# Exploring a minibinder for ATP synthase subunit delta'

The target is mitochondrial ATP synthase subunit delta' from Mesangiospermae.

Target sequence: MKPRPPTPSSIPSKLTVNFVLPYQSEISNKEVQIPVDMVIIPATTGQMGVLPGHVATIAELKPGLLSVHEGNEVNKYFVSSGFAFIHANSFADIVAVEAVPLDRIDSSLVQKGLADFTQKLNSATTDLEKAEAQIGVDVHSALNAALTG

Starting binder: MILKILKILIRIILEAIFMGDVVKDPKAKPFRNFLKELYEILVELFESEEEKEKRRKEEEKRDD

Predicted structure:
Amino acid sequence: MKPRPPTPSSIPSKLTVNFVLPYQSEISNKEVQIPVDMVIIPATTGQMGVLPGHVATIAELKPGLLSVHEGNEVNKYFVSSGFAFIHANSFADIVAVEAVPLDRIDSSLVQKGLADFTQKLNSATTDLEKAEAQIGVDVHSALNAALTG
Amino acid sequence: MILKILKILIRIILEAIFMGDVVKDPKAKPFRNFLKELYEILVELFESEEEKEKRRKEEEKRDD
């Protein structure tokens, strides 16, 4: 593998997106380093668009939709909590425990999960049970929003 | 401090587990099983630390 080229004197036309996962469970059919036109990430502050030449930034990610735009194609992923490290040399590292192409997600299971975890939250008695159920509701709600958006 | 760290770790692991539970034809079952086992260990650790904190607070009340 060749080292990353030095930063050019002008802004590159492409952004290099690097998915950094502890295990590539559901994105194994795609390269982990890809040149793209833009990525939209689910920052805790709101959806954030990243273009080539974006200023150096560290963004905290919440579970949500990550969109990769290349030409006329938009590739959508759902990512877990993590971080985006945006570099001034048109590199973006996406660090998360899990990332799944959106077309690999079963919308029926998402809806069932949202209902199930809402029920569990309503019947939870301990602080841990409540937190677990709340995380389940939050994740499935974000998944449902990503699927309908 | 310990309880807060465990809560963060549990949240992160649960997010990954819940995402995987809704995937069509999951590809990485051994990794998913590992996450589930890790979650159970973290929960056991959380409950143990929670019980220690509860007992310490109860002992403080009895001393008054």

Every structure and binding outcome here is computed rather than measured.

## Round 1: M19L+V22Q

Binder M19 rests against target F78, V79, S80 and E98, while V22 touches target L109 and V110 and shares a backbone hydrogen bond with D106. The predicted verdict on this pair is strongly unfavorable, so the starting binder remains the parent sequence, the one we edit next. L19 reaches target V100 and L143 but leaves V79 and S80. Q22 hydrogen-bonds to target H140 but loses the D106 bond, and neighboring backbone contacts go too, which may explain the cost.

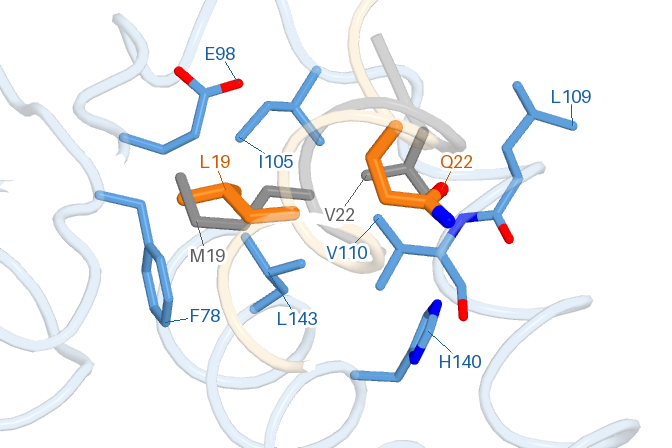
M19L+V22Q, with old side chains gray, new ones orange and target residues blue, including F78, L109 and H140. Only one of the repeated predictions is pictured each time, with dashes for its possible hydrogen bonds; the text goes by what most predictions agree on, which may be fewer bonds.

## Round 2: F18K+F31V

Binder F18 lies against target F117, I135, G136 and H140, and F31 against target Y23. Together, these swaps are predicted to weaken binding. K18 retains only F117, while V31 still meets Y23. A charge probably suits the largely nonpolar patch around F117 poorly, though either swap could be responsible.

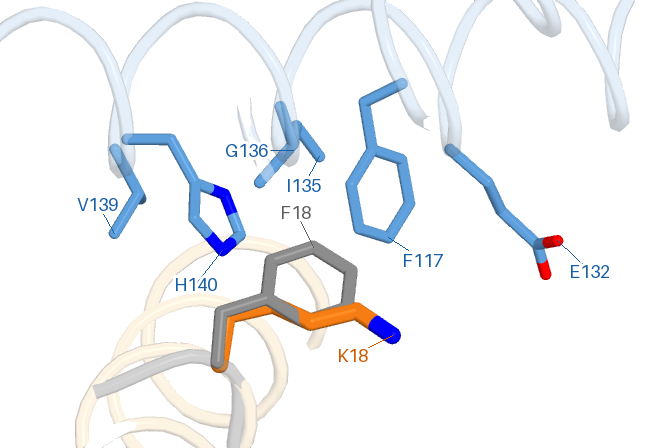
F18K beside target F117, I135, G136 and H140.

## Round 3: L14F+F18W

Binder L14 touches target E132 and I135, next to the patch F18 covers. This variant's affinity is estimated to be far below that of the parent sequence. The prediction cannot place the binder reliably, leaving no contacts to interpret. Enlarging side chains on successive helical turns may crowd the interface.

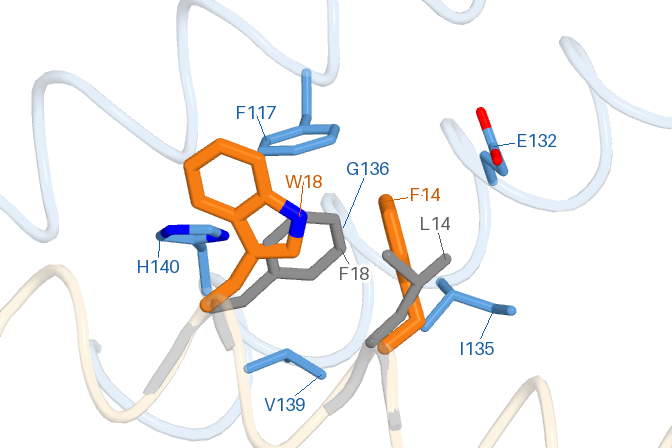
L14F+F18W near target F117, E132 and I135.

## Round 4: L14F

Here only binder L14, the neighbor of target E132 and I135, changes. Looking at L14F, the computed verdict is unfavorable. F14 keeps E132 but loses I135, and binder F46 leaves target L128. A rigid ring seems to fit less well than leucine. The loss is milder than in round 3, suggesting that F18W added to the damage there.

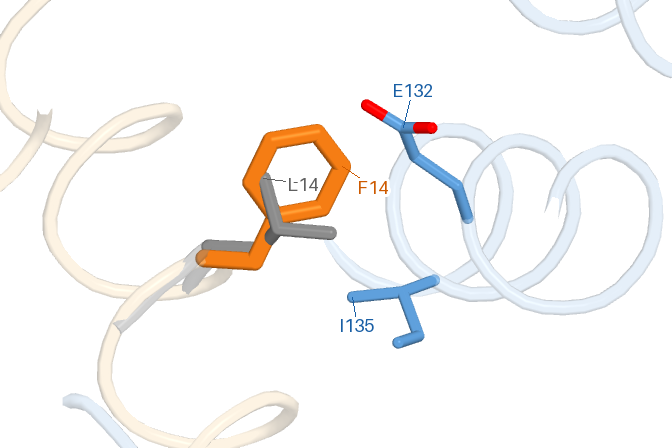
L14F beside target E132 and I135.

## Round 5: V22Q+V23Y

Binder V22 bonds through its backbone to target D106, and V23, in the adjoining loop, touches target E26, V100 and R104. The pair weakens modelled binding. Q22 again trades the D106 bond for one to H140, and Y23 meets target V100, P101 and R104. Binder K24 loses its backbone bonds to target R104. The echo of round 1 casts suspicion on V22Q, although it is never tested alone.

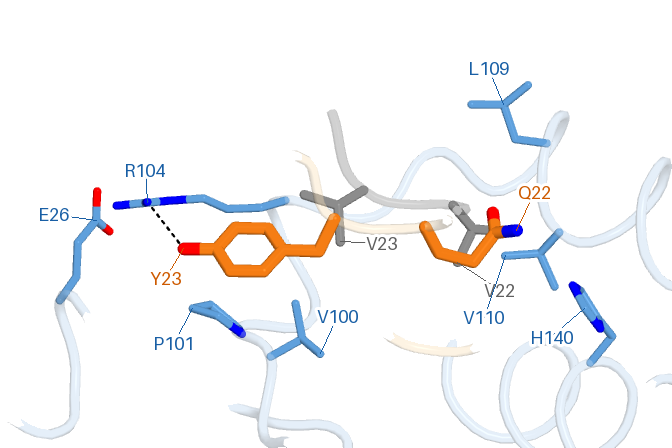
V22Q+V23Y among target V100, R104, V110 and H140.

## Round 6: E15R

Binder E15 touches target P63 and V139 and hydrogen-bonds to both the side chain and backbone of S81. The E15R variant's estimated affinity is higher, and it becomes the parent sequence. R15 keeps P63, V139 and a bond to S81, though not the backbone one. Binder M19 gains target A99 and V100, while a few contacts elsewhere disappear. Arginine may suit a surface that includes acidic E98, but no salt bridge appears, and the contacts do not clearly explain the gain.

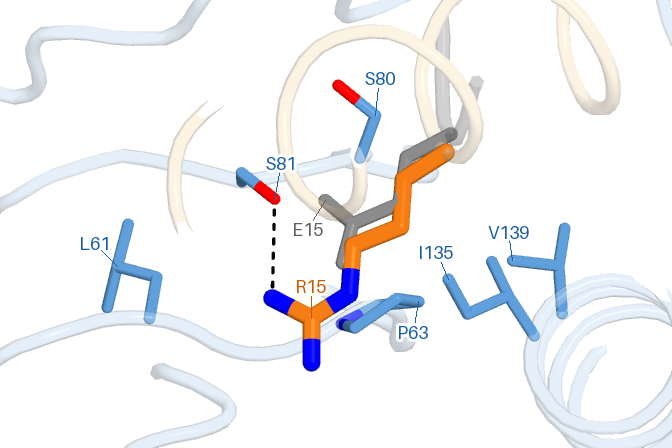
E15R near target P63, S81 and V139.

## Round 7: L14Y+E47W

Binder L14 meets target E132 and I135, while E47, on the second helix, only grazes target L128. For this combination, the predicted verdict is unfavorable. Y14 keeps leucine's partners, and W47 settles against target T126 and L128. However, binder Y39 loses its hydrogen bond to target E132, and K24 loses one to R104. As in round 4, a ring at 14 may unsettle its surroundings, though W47 could contribute.

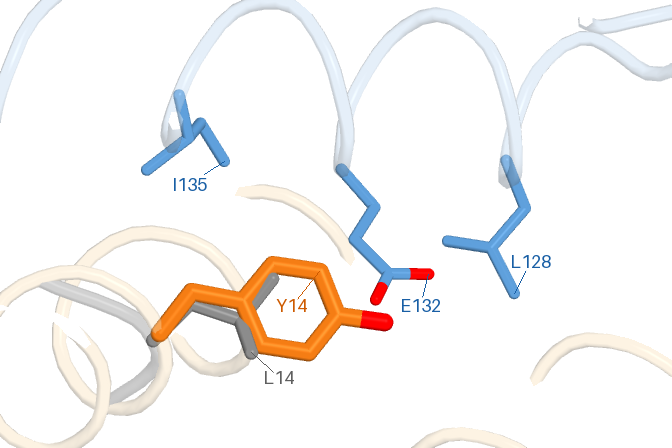
L14Y beside target L128, E132 and I135.

## Round 8: K27R+F46P

Binder K27 sits near the similarly charged target R104, and F46 leans on target L128. These swaps are expected to weaken binding. Neither new residue holds a lasting contact, and binder K24 and D25 each lose a backbone bond to R104. Proline lacks the amide hydrogen a helix needs, so it may distort the second helix.

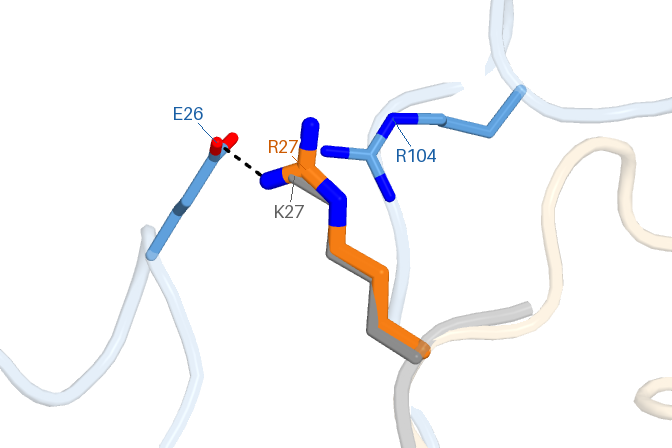
K27R near target E26 and R104.

## Round 9: M19L+K24I

Binder M19 now touches target F78, S80, E98, A99 and V100. K24 lies along target R104, I105 and D106, with backbone bonds to R104. Estimated affinity rises above that of the parent sequence, and both swaps are carried forward. L19 exchanges A99 for L143, I24 preserves lysine's contacts, and binder F18 gains target V139 and H140. Removing a positive charge beside R104 may help, but neither swap can take sole credit. Evidently M19L, also present in round 1, is tolerated in this setting.

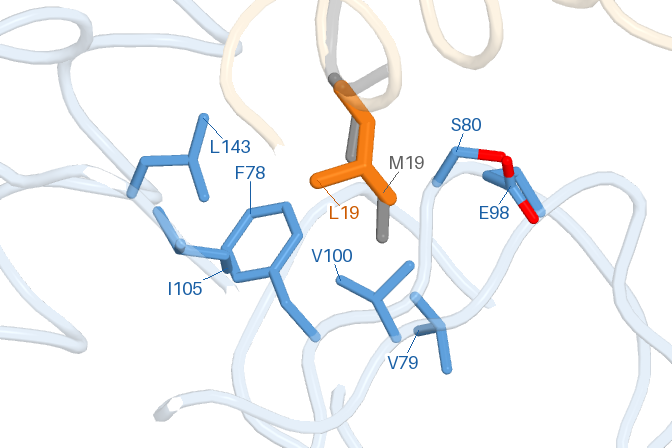
M19L among target F78, E98, V100 and L143.

## Round 10: F31I

Binder F31 covers target P22 and Y23. Looking at F31I, the modelled verdict is unfavorable. I31 reaches only Y23, and binder A16 loses target V97. A broad aromatic face probably spans this proline and tyrosine better than a smaller, branched side chain, consistent with round 2.

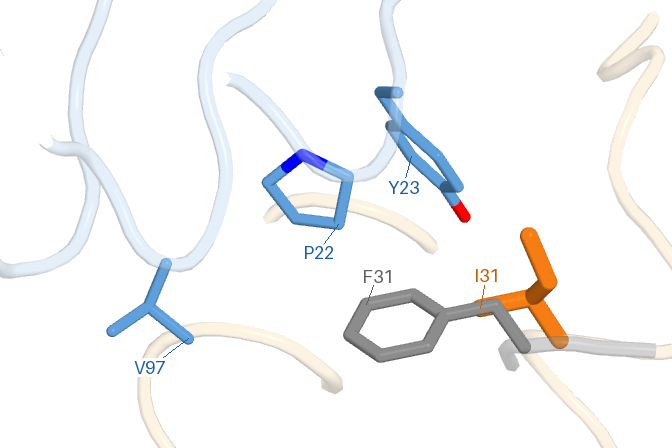
F31I near target P22, Y23 and V97.

## Round 11: K27I+F31Q

Binder K27 merely brushes target E26 and R104, whereas F31 sits against target P22 and Y23. Changing both weakens predicted binding. I27 remains peripheral, while Q31 repeats the previous pattern: P22 is lost, as is binder A16's contact with target V97. The missing ring is the likelier cause.

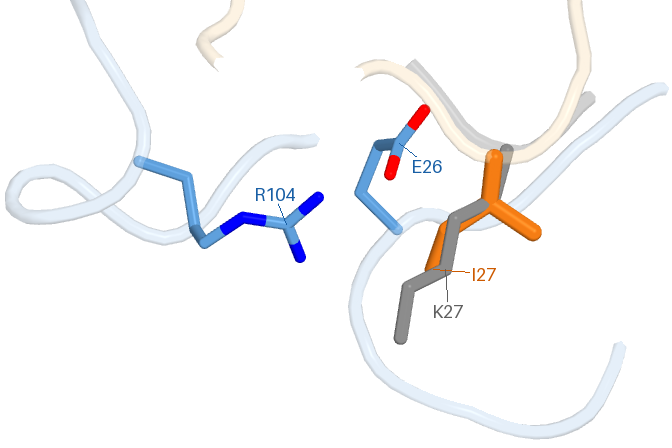
K27I beside target E26 and R104.

## Round 12: F18M+Y39F

Binder F18 spans target F117, I135, G136, V139 and H140, and Y39 hydrogen-bonds to target E132. This variant's affinity is estimated to be lower than that of the parent sequence. M18 keeps all of phenylalanine's partners, but F39, lacking the hydroxyl, scarcely reaches E132. That lost bond is a plausible cause, despite new contacts between the binder's loop and target E26, although methionine may also contribute.

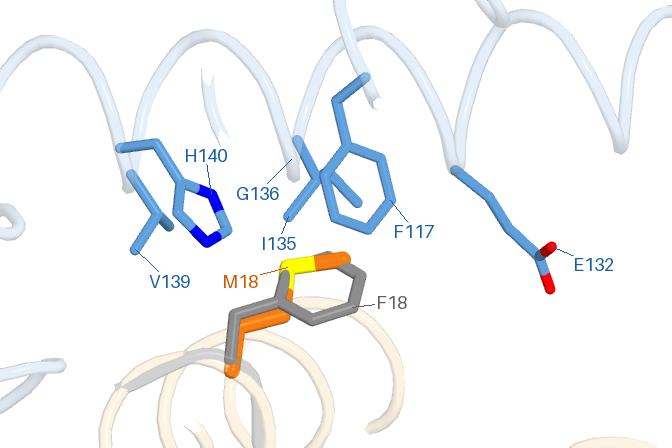
F18M among target F117, I135, V139 and H140.

## Round 13: R15Y+L19E

Binder R15 touches target P63, S80 and V139 and bonds to S81. L19 nestles among target F78, S80, E98, V100 and L143. The computed verdict here is strongly unfavorable. No dependable bound arrangement emerges. Burying glutamate among nonpolar residues and beside acidic E98 is probably costly, and tyrosine may not reproduce arginine's fit.

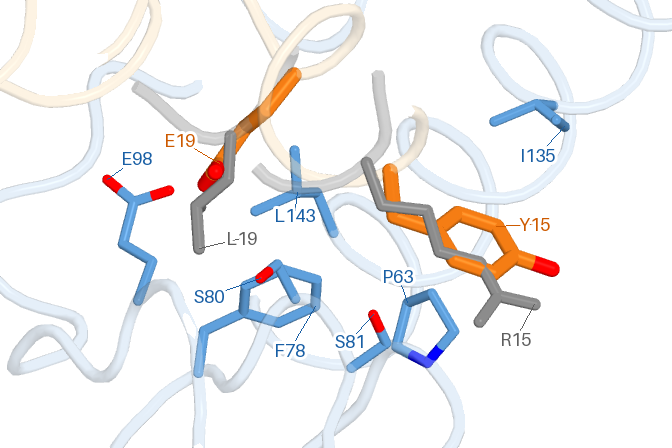
R15Y+L19E near target P63, F78, S81 and E98.

## Round 14: D21S+F46Y

Binder D21 makes only glancing contact with target L109, and F46 has no persistent partner in the current parent sequence. The pair is predicted to weaken binding. S21 skims target L109 and H140, Y46 skims L128, and binder V22 regains target I105. These contacts do not account for the decline.

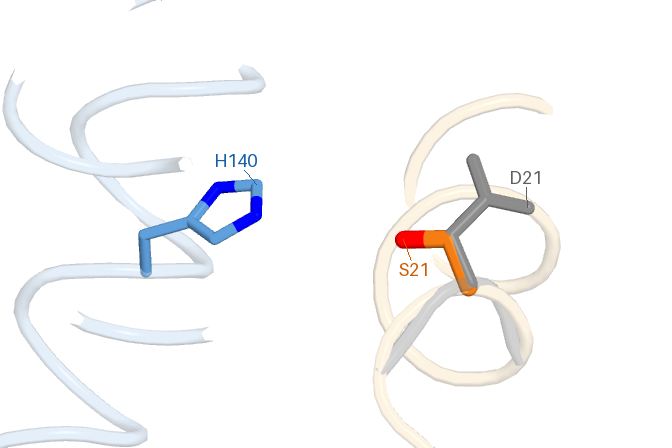
D21S near target H140.

## Round 15: K27R+F46Y

Binder K27 lightly touches target E26 and R104, and F46 still lacks a regular contact. This variant's estimated affinity is close to that of the parent sequence, which is retained. R27 forms a salt bridge with E26 but also presses against positively charged R104, so attraction and repulsion may cancel. Y46 rests on target L128. By comparison, F46P looks the likelier problem in round 8, and D21S in round 14.

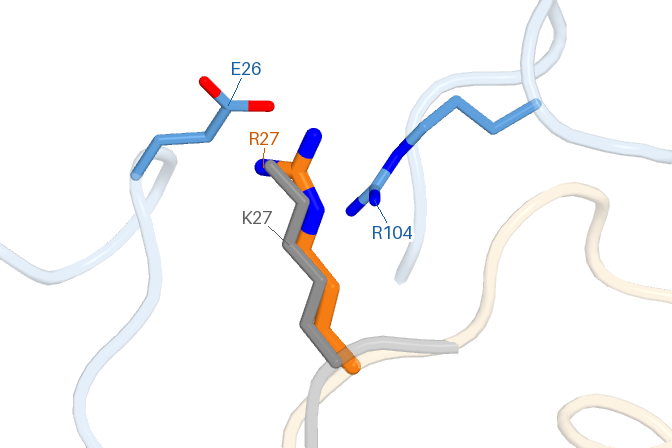
K27R with target E26 and R104.

## Round 16: F18L+V23A

Binder F18 contacts target F117, I135, G136, V139 and H140, while V23 touches target V100. Looking at F18L+V23A, the predicted verdict is favorable, and both swaps are kept. L18 retains only F117 and H140, and A23 still meets V100. Binder L19 gains target V79 and A99 while giving up L143. Smaller side chains may let the helix settle closer to the target's strands, though the individual contributions are unresolved.

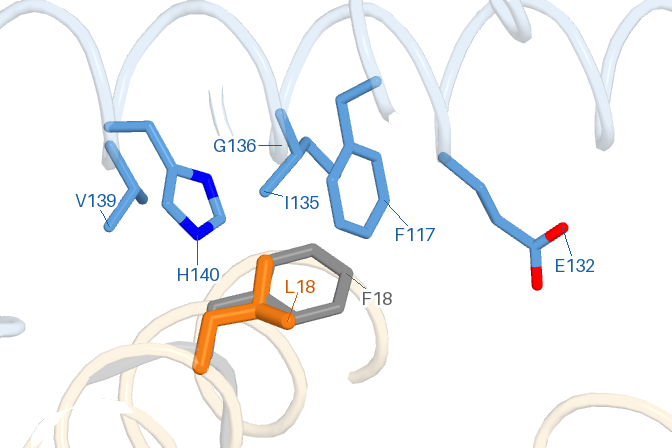
F18L among target F117, I135 and H140.

## The final design

The best design combines E15R, F18L, M19L, V23A and K24I. It is predicted to bind far better than the starting binder, with a confidently modelled interface.

Final binder: MILKILKILIRIILRAILLGDVAIDPKAKPFRNFLKELYEILVELFESEEEKEKRRKEEEKRDD

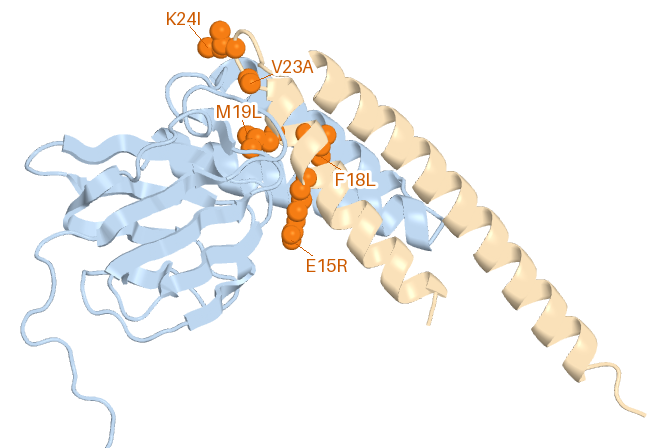
The final complex, with the target pale blue, the binder pale orange and side chains that differ from the start as orange spheres.

## What this target wants from a binder

On the binder's first helix, the predictions favor leucine at 14 against target E132 and I135, and arginine at 15 beside target P63 and S81. Moderately sized nonpolar side chains suit 18, facing target F117 and H140, and 19, facing target F78 and V100. The leucines at 18 and 19 each arrived with another swap, so their support is less direct.

Around the loop, the predictions favor valine at 22 and accommodate alanine at 23 and isoleucine at 24, preserving backbone bonds to target D106 and R104. On the second helix, they favor phenylalanine at 31 over target P22 and Y23, and probably tyrosine at 39 for its bond to target E132.

They argue against rings at 14 and smaller replacements at 31. Judging from paired swaps, they also discourage lysine or tryptophan at 18, glutamate at 19, glutamine at 22 and proline in the second helix. Extra contacts at the edge bring no predicted gain in these rounds, so preserving the central fit and backbone bonds appears to matter more.